Scientist: The target is an AbrB/MazE/SpoVT family DNA-binding domain-containing protein from the TACK group, possibly just one domain of it. The binder is an antibody Fv, numbered sequentially along each chain.

Target: MAKLLSKYRIELEKTGLTQLDVYRYPDHDEVRVKTPEGDVVLVKLPSHREAMSIEEFKEYVLKEVKSIKEPKKKKEK

Starting design: VH: EVQLVESGGGLVQPGGSLRLSCATSGYTAPILSMHWMRQAPGKGLEWVAGIYPYSGTISYADSVKGRFTISVDKSKNTLYLQMNSLRAEDTAVYYCARREFYRDGGRYIFRTVWGQGTLVTVSS VL: DIQMTQSPSSLSASVGDRVTITCRASQDIYKHLNWYQQKPGKAPKLLIYYASKLQSGVPSRFSGSGSGTDYTLTISSLQPEDFATYYCQQYLTIPWTFGAGTKVEIK

A model of the two together, with the target as the first chain:
């Protein structure tokens, strides 16, 4: 398990993100990452990391980082 | 429900080129990745290429590196496979597949959806 | 790359039989293993993901088990519509790799 989860971190970081922290709950993980631009984002996963493929984990984190940053576009309408 | 429809297959001589298309229709679930697989007549399944839009990963099987290019037109929701320098061993039914996730009952569900395939025949 | 060795390559069985197909990965895939069913002229259909999880709409007579490098698909009571070719596939890392397939034929 620890060897597998190190592979997840290493492969995630090849995307340009830095994995800062992982919070492991009974039913899911939360991953705190830093973007190349310096933003820090907490990504809540729907499961533990190992329930996804490595590529799926990378894709989900990147998608959620983009999605979390989108709410800053809210309008006063 | 999502539907995948491949097109662009046909007969081509060795050294020729084809471009395969995979059109996506139906509901739009968030996509994780898109892939091409192939199956030679009477043979097993082989992964050909994949694209992971958010991570920027594009990867190819060794047998097709340098000859095939995978790409996505997001505006048309269409996956492509440009096949150059075709060889007899590239003869196969080509399938596209989408890795998607969607929410069901408050949980995320991951799935792979396959198209029905398009036949590519490389022969003199 | 991760090689997948599937056995047997074919088998003959009667309706009602229990069928077992095995798949071995060249390295630990941590249960990142799919099972597909394919009928002639059709696309593969996902049956089992994450080694043991039944895809929606798949009959409960299909089950998967295993961990590490060794995985098994079981059909508890074979039905006429189950005569097909079955493939395992690892999805832990790219390139995705498939077993060579097991053809299940009517006896």
């Amino acid at each position: 398990m620890a060897k597998l989860l190190s592979k997840y971190r290493i492969e995630l970081e090849k995307t340009g993100l830095t994995q800062l922290d992982v919070y492991r709950y009974p039913d899911h993980d939360e991953v705190r990452v830093k973007t190349p631009e310096g933003d820090v984002v907490l990504v809540k996963l729907p499961s533990h990391r190992e329930a996804m493929s490595i590529e799926e984990f990378k894709e989900y984190v990147l998608k959620e980082v983009k999605s979390i940053k989108e709410p800053k576009k809210k309008k006063e309408k | 429900e999502v539907q995948l429809v491949e097109s662009g297959g046909g007969l081509v001589q060795p050294g020729g080129s084809l471009r395969l298309s995979c059109a996506t229709s139906g509901y739009t679930a968030p996509i994780l990745s898109m892939h091409w697989m192939r199956q030679a007549p009477g043979k097993g399944l082989e992964w050909v290429a994949g694209i992971y839009p958010y991570s920027g990963t594009i990867s190819y099987a060794d047998s097709v590196k340098g000859r095939f290019t995978i790409s996505v037109d997001k505006s048309k929701n269409t996956l492509y496979l440009q096949m150059n320098s075709l060889r007899a061993e590239d003869t196969a039914v080509y399938y596209c597949a989408r890795r998607e996730f969607y929410r069901d009952g408050g949980r995320y569900i991951f799935r792979t959806v396959w198209g029905q395939g398009t036949l590519v025949t490389v022969s003199s | 790359d991760i090689q997948m060795t599937q056995s047997p390559s074919s088998l003959s069985a009667s309706v009602g039989d229990r069928v077992t197909i095995t798949c071995r990965a060249s390295q630990d895939i941590y249960k990142h293993l799919n099972w597909y069913q394919q009928k002639p002229g059709k696309a593969p259909k996902l049956l089992i993901y994450y080694a043991s999880k039944l895809q929606s709409g798949v009959p409960s007579r299909f089950s998967g088990s295993g961990s590490g490098t060794d995985y098994t698909l079981t059909i508890s009571s074979l039905q006429p519509e189950d005569f097909a070719t079955y493939y395992c596939q690892q999805y832990l890392t790219i390139p995705w790799t498939f077993g060579a397939g097991t053809k299940v034929e009517i006896k």

Where is the site?

Colleague: It centres on the target's stretch from Pro46 to Lys66, where a helix presents acidic Glu55, Glu56 and Glu59, then basic Lys63 and Lys66. VH covers that helix, while VL lies around Glu50 to Glu55 and reaches Leu4 and Tyr8. All structures and binding changes here are computed, not measured. I label binder residues VH or VL; the others are the target's.

Scientist: Could VH Y54I/R99E with VL Y30F weaken the interaction?

Colleague: Yes, the prediction is far weaker binding, so the starting design remains the incumbent. There, VH Arg99 forms a salt bridge with Glu56, VH Tyr54 lies along Glu59, Leu62, Lys63 and Lys66, and VL Tyr30 touches Leu4. The variant cannot be placed reliably. Putting an acid opposite Glu56 is a plausible cause, but this round does not separate the mutations.

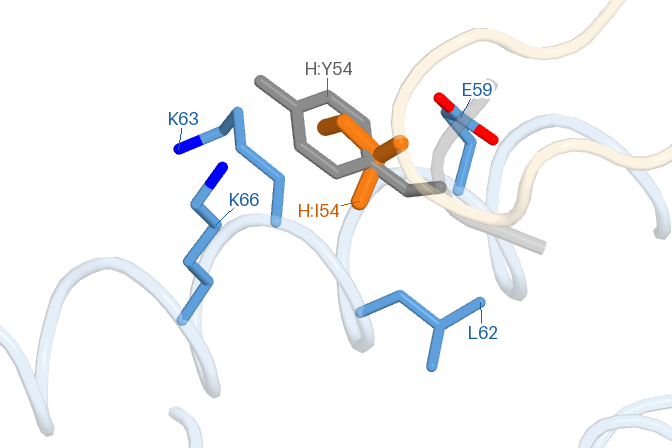
VH Y54I overlaid on the earlier pose, with the old side chain gray, the new one orange, and target Glu59, Leu62, Lys63 and Lys66 blue. These views use one predicted model apiece and draw its polar contacts as dashes; only those that persist from model to model count as bonds in the text.

Scientist: Would VH L32I/Y54R/T57N bind better or worse than the incumbent?

Colleague: Far worse, by prediction. In the incumbent, VH Leu32 rests against Glu56 and VH Thr57 grazes Lys58. An arginine replacing VH Tyr54 might be repelled by Lys63 and Lys66, but with several changes and no trustworthy structure, that is only an inference.

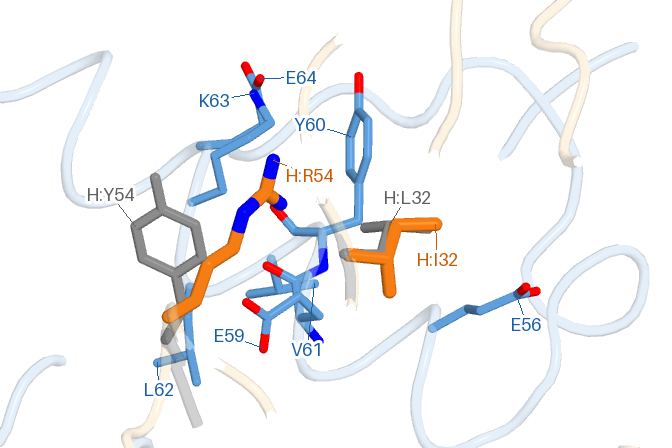
VH Y54R and L32I overlaid on the earlier pose, with target residues including Glu56, Glu59, Tyr60 and Lys63.

Scientist: What is the expected affinity change for VH S55H with VL Y30M/H32V?

Colleague: None to speak of is expected. VL His32 hydrogen-bonds to Tyr8 and the backbone of Glu50 and Met52, which valine's side chain cannot do. However, the pose shifts: VH His55 hydrogen-bonds to Glu59 and reaches Leu62 and Lys63, VL Met30 meets Leu5 and Lys7 instead of Leu4, and VH Arg99 bonds to the Ala51 backbone. Gains may offset losses, and the incumbent stays.

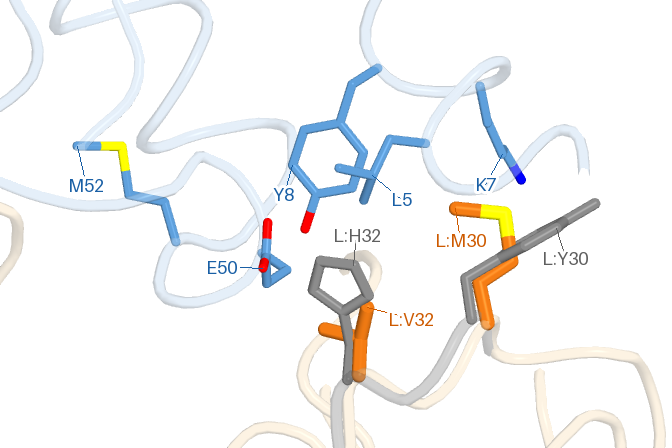
VL H32V and Y30M, with the old binder overlaid on the new pose, beside target Leu5, Lys7, Tyr8, Glu50 and Met52.

Scientist: Does VL I94T make the binder stick better?

Colleague: No, predicted binding stays roughly where it is, and the mutation is not kept. Threonine preserves the isoleucine's contact with Glu55 and adds hydrogen bonds to it. Those may do little more than replace bonds to water.

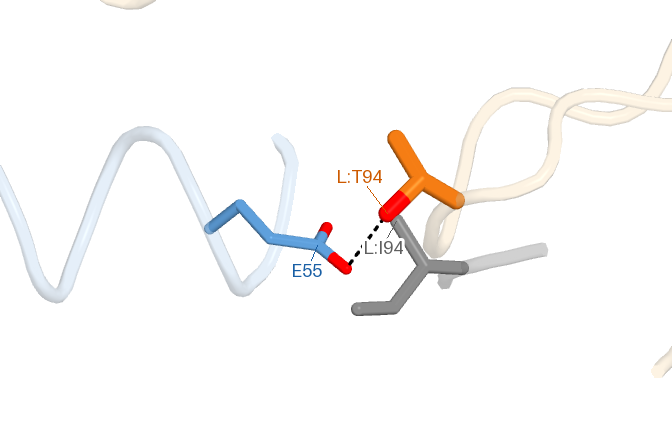
VL I94T beside target Glu55.

Scientist: Could VL L92D weaken the interaction?

Colleague: Unlikely; it is predicted to strengthen it greatly, and this variant becomes the incumbent. VL Leu92 sits against Ile54, whereas the aspartate only brushes Ser53. The pose shifts, and VL Ile94 loses its contact with Glu55. These contacts don't explain the gain. Perhaps a shorter, charged side chain lets the whole Fv settle more favorably.

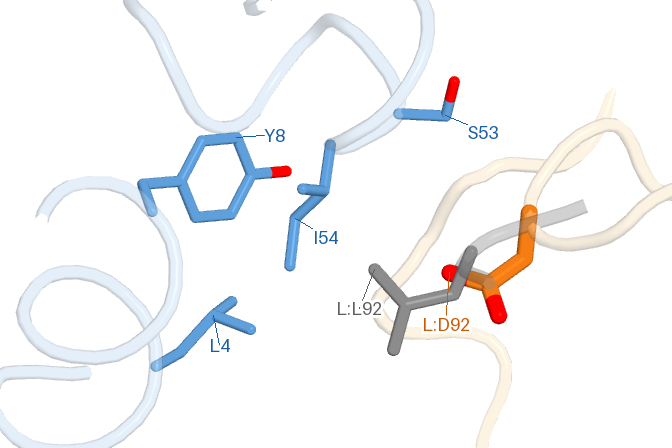
VL L92D with target Leu4, Tyr8, Ser53 and Ile54.

Scientist: Would VH Y54E with VL I94T/P95K bind better or worse than this new incumbent?

Colleague: Better, in the model, and all three mutations carry forward. VH Glu54 keeps the tyrosine's backbone hydrogen bond to Glu59 and turns a simple contact with Lys66 into a salt bridge, a good chemical match for the basic end of the helix. VL Thr94 restores contact with Glu55, while VL Lys95, like the proline, makes no lasting contact. VH Ser55 trades a hydrogen bond to Glu59 for one to Glu55, which VH Thr57 now also touches. No single mutation can take the credit.

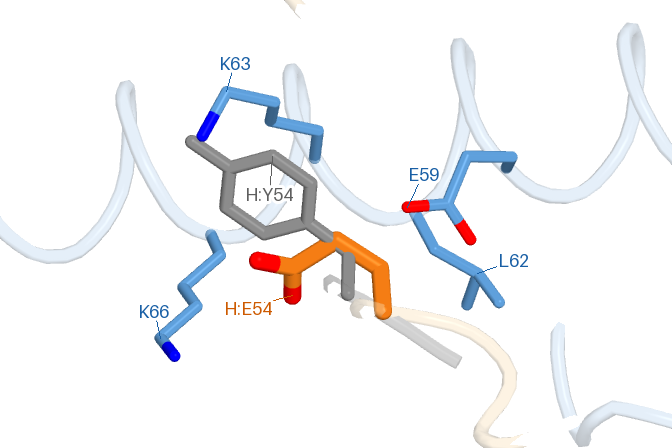
VH Y54E with target Glu59, Leu62, Lys63 and Lys66.

Scientist: What affinity change is expected for VH Y27E?

Colleague: Essentially none is predicted, so it is dropped. VH Tyr27 only skims Lys77, and the glutamate finds no steady partner despite its complementary charge.

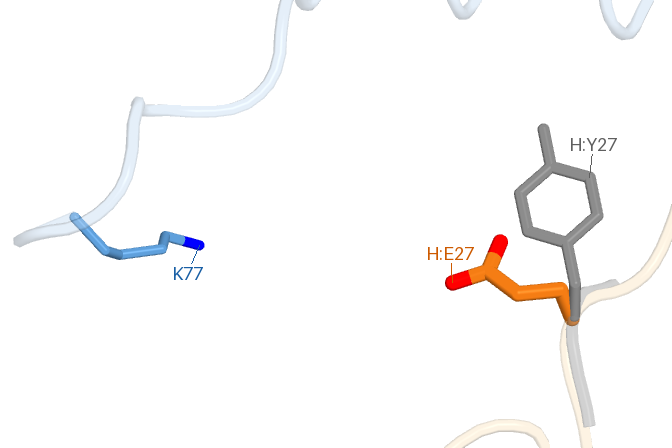
VH Y27E and target Lys77.

Scientist: Does VH I31D tighten binding?

Colleague: No, computed binding is about the same, and the incumbent holds. The isoleucine lightly touches Glu59 and Lys63, and the aspartate forms a salt bridge with Lys63. The cost of stripping water from both charges may cancel their attraction.

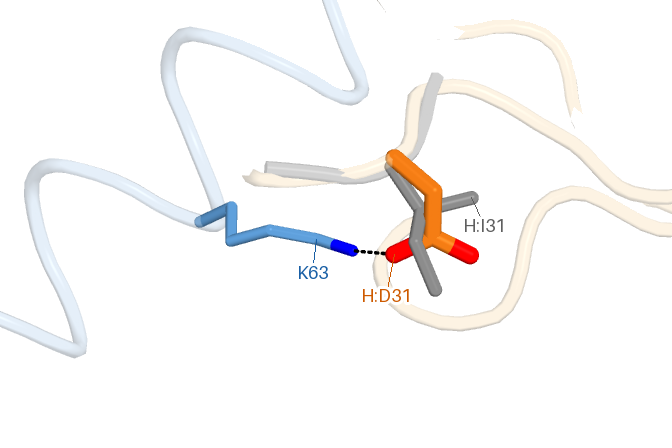
VH I31D beside target Lys63.

Scientist: Could VL Y50V loosen the binder's hold?

Colleague: Unlikely; the modelled strength stays similar, and the tyrosine is retained. Valine still touches Ala51 but gives up the contact with Glu50 and the hydrogen bond to its backbone. That suggests the bond is dispensable.

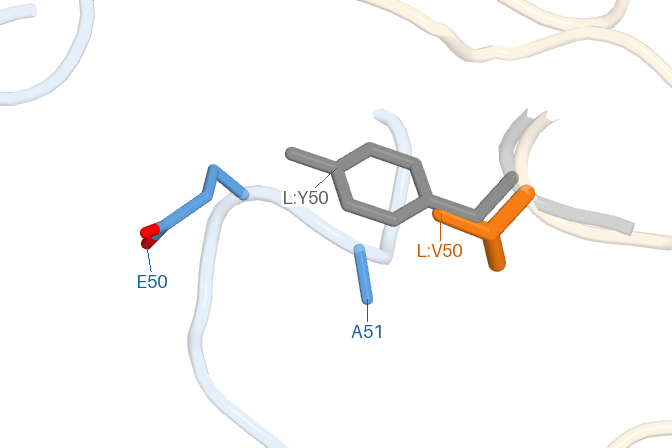
VL Y50V with target Glu50 and Ala51.

Scientist: Would VH Y27R bind better or worse than the incumbent?

Colleague: Neither; it is predicted to be about the same and is set aside. Arginine loses the faint contact with Lys77, while elsewhere VH Phe110 picks up Pro46. Since neither charge makes a difference, this position looks peripheral.

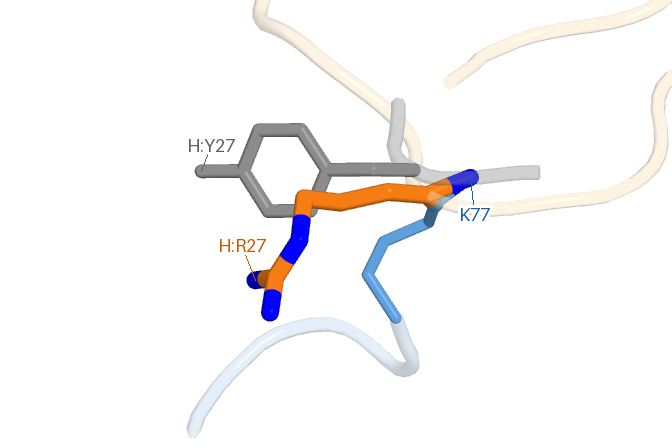
VH Y27R and target Lys77.

Scientist: What is the expected change for VH L32A/Y108D with VL D92T?

Colleague: A large decrease in predicted affinity, so none is kept. In the incumbent, VH Leu32 nestles against Glu56 and Tyr60, VH Tyr108 covers Pro46, and VL Asp92 brushes Ser53. The variant has no dependable pose. Shrinking the leucine, replacing a ring with a charge beside proline, or losing the favorable VL aspartate could each contribute.

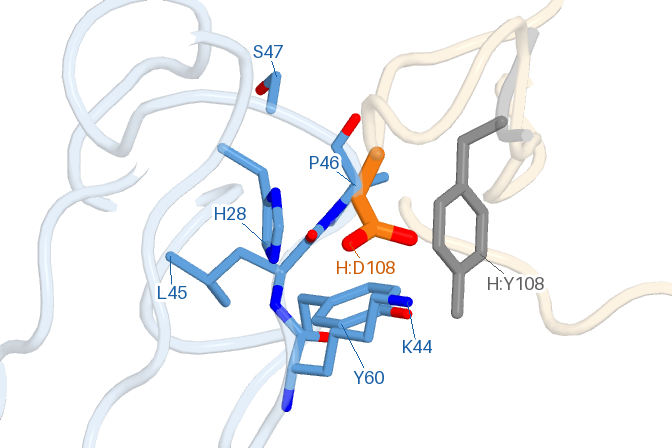
VH Y108D overlaid on the earlier pose, with target residues including Lys44, Leu45, Pro46 and Tyr60.

Scientist: Does VH Y108W make it stick better?

Colleague: No, predicted binding hardly moves, and the incumbent stays. Tryptophan lies against Pro46 as tyrosine does. Aromatic faces pair well with proline, and the larger ring apparently adds little.

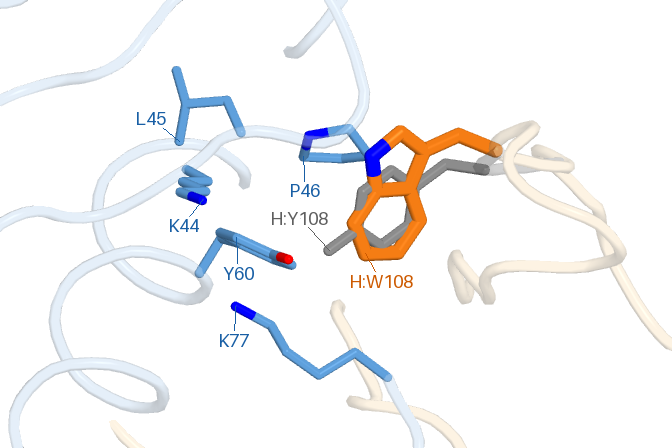
VH Y108W with target Lys44, Leu45, Pro46, Tyr60 and Lys77.

Scientist: Could VH L32Y weaken the interaction?

Colleague: Unlikely; it is expected to stay similar, so the leucine remains. Tyrosine keeps the Tyr60 contact, leaves Glu56 for Glu59 and Lys63, and hydrogen-bonds to Glu64. VH Ser55 gains a bond to Glu59, but VH Phe101 loses Met52. There seems to be room for a ring, with contacts exchanged for no net benefit.

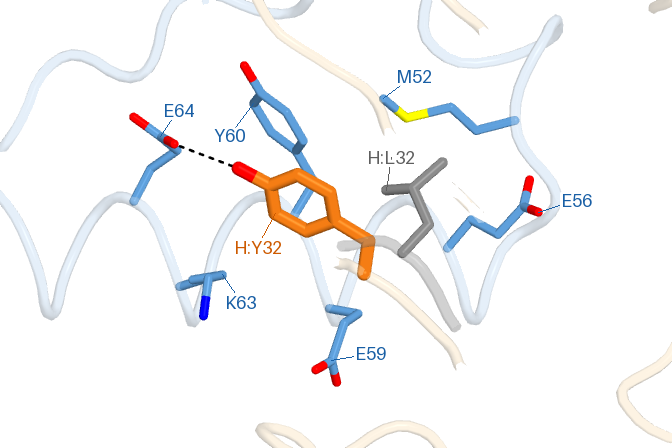
VH L32Y with target Met52, Glu56, Glu59, Tyr60, Lys63 and Glu64.

Scientist: Would VH P53T/E54F/Y108F bind better or worse?

Colleague: Neither, according to the prediction, and the incumbent is unchanged. VH Thr53 makes a backbone hydrogen bond to Glu59, which the proline only grazes. VH Phe54 loses the salt bridge but still touches Lys66 and adds Leu62. VH Phe108 keeps Pro46 and adds Ser47, and VH Ser55 gains a bond to Glu59. The salt bridge therefore seems replaceable, at least in this combination.

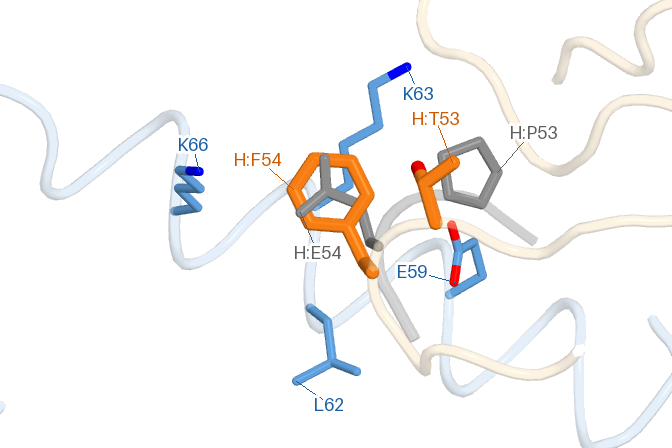
VH E54F and P53T with target Glu59, Leu62, Lys63 and Lys66.

Scientist: What is the expected affinity change for VH Y27K/T57E with VL Y50K?

Colleague: A decrease is predicted, so these are dropped. VH Thr57 hydrogen-bonds to Glu55, whereas VH Glu57 brings a like charge close to it. VL Lys50 keeps Ala51 but loses Glu50, and VH Lys27 loses the glancing contact with Lys77. Earlier rounds tolerate similar losses at those two positions, so repulsion from Glu55 is the likeliest cause, though it is not isolated.

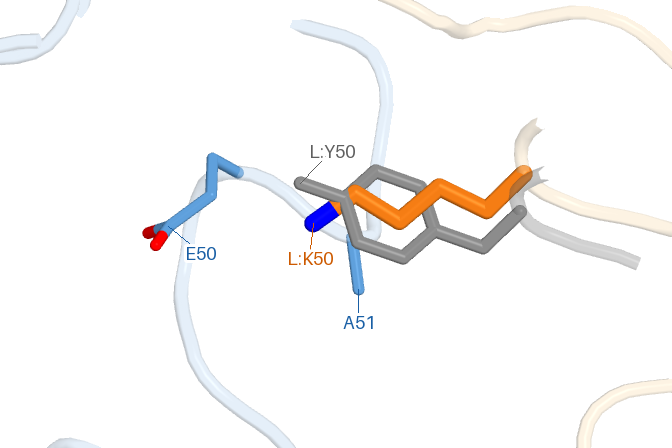
VL Y50K with target Glu50 and Ala51.

Scientist: Which design is best overall?

Colleague: The one carrying VH Y54E and VL L92D/I94T/P95K. It is predicted to bind far better than the start, with a confidently modelled interface.

Its sequence is: VH: EVQLVESGGGLVQPGGSLRLSCATSGYTAPILSMHWMRQAPGKGLEWVAGIYPESGTISYADSVKGRFTISVDKSKNTLYLQMNSLRAEDTAVYYCARREFYRDGGRYIFRTVWGQGTLVTVSS VL: DIQMTQSPSSLSASVGDRVTITCRASQDIYKHLNWYQQKPGKAPKLLIYYASKLQSGVPSRFSGSGSGTDYTLTISSLQPEDFATYYCQQYDTTKWTFGAGTKVEIK

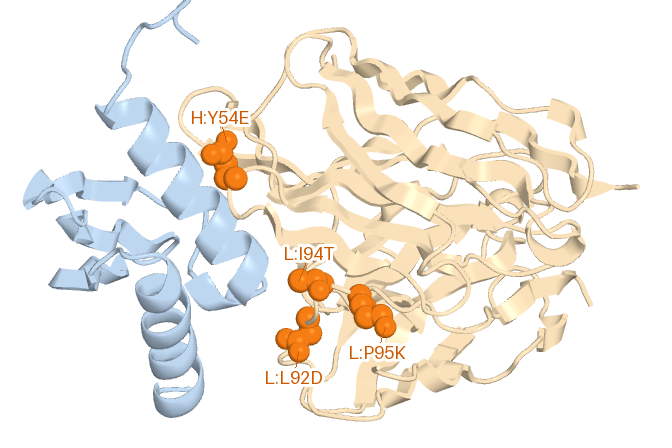
The final complex, with the target pale blue, the binder pale orange, and side chains that differ from the start as orange spheres.

Scientist: So what does this target want from a binder?

Colleague: The predictions most clearly favor aspartate over leucine at VL 92. Along the helix, they favor matching the local chemistry: VH Arg99 opposite Glu56, and small hydroxyl-bearing VH Ser55, VH Thr57 and VL Thr94 around Glu55. At VH 54, near Lys63 and Lys66, glutamate or an aromatic ring fits.

The favored design also covers Pro46, Ala51, Met52 and Tyr60 with the rings of VH Phe101, VH Tyr108 and VH Phe110. Other aromatics serve at VH 108, and leucine or tyrosine at VH 32. VL His32 and VL Tyr91 hydrogen-bond to the backbone from Glu50 to Met52.

The predictions argue against acids at VH 57, 99 or 108, isoleucine or arginine at VH 54, alanine at VH 32 and threonine at VL 92, although each warning comes from combined mutations. Adding a charge at the rim, or an extra hydrogen bond or salt bridge, does not by itself ensure a predicted gain.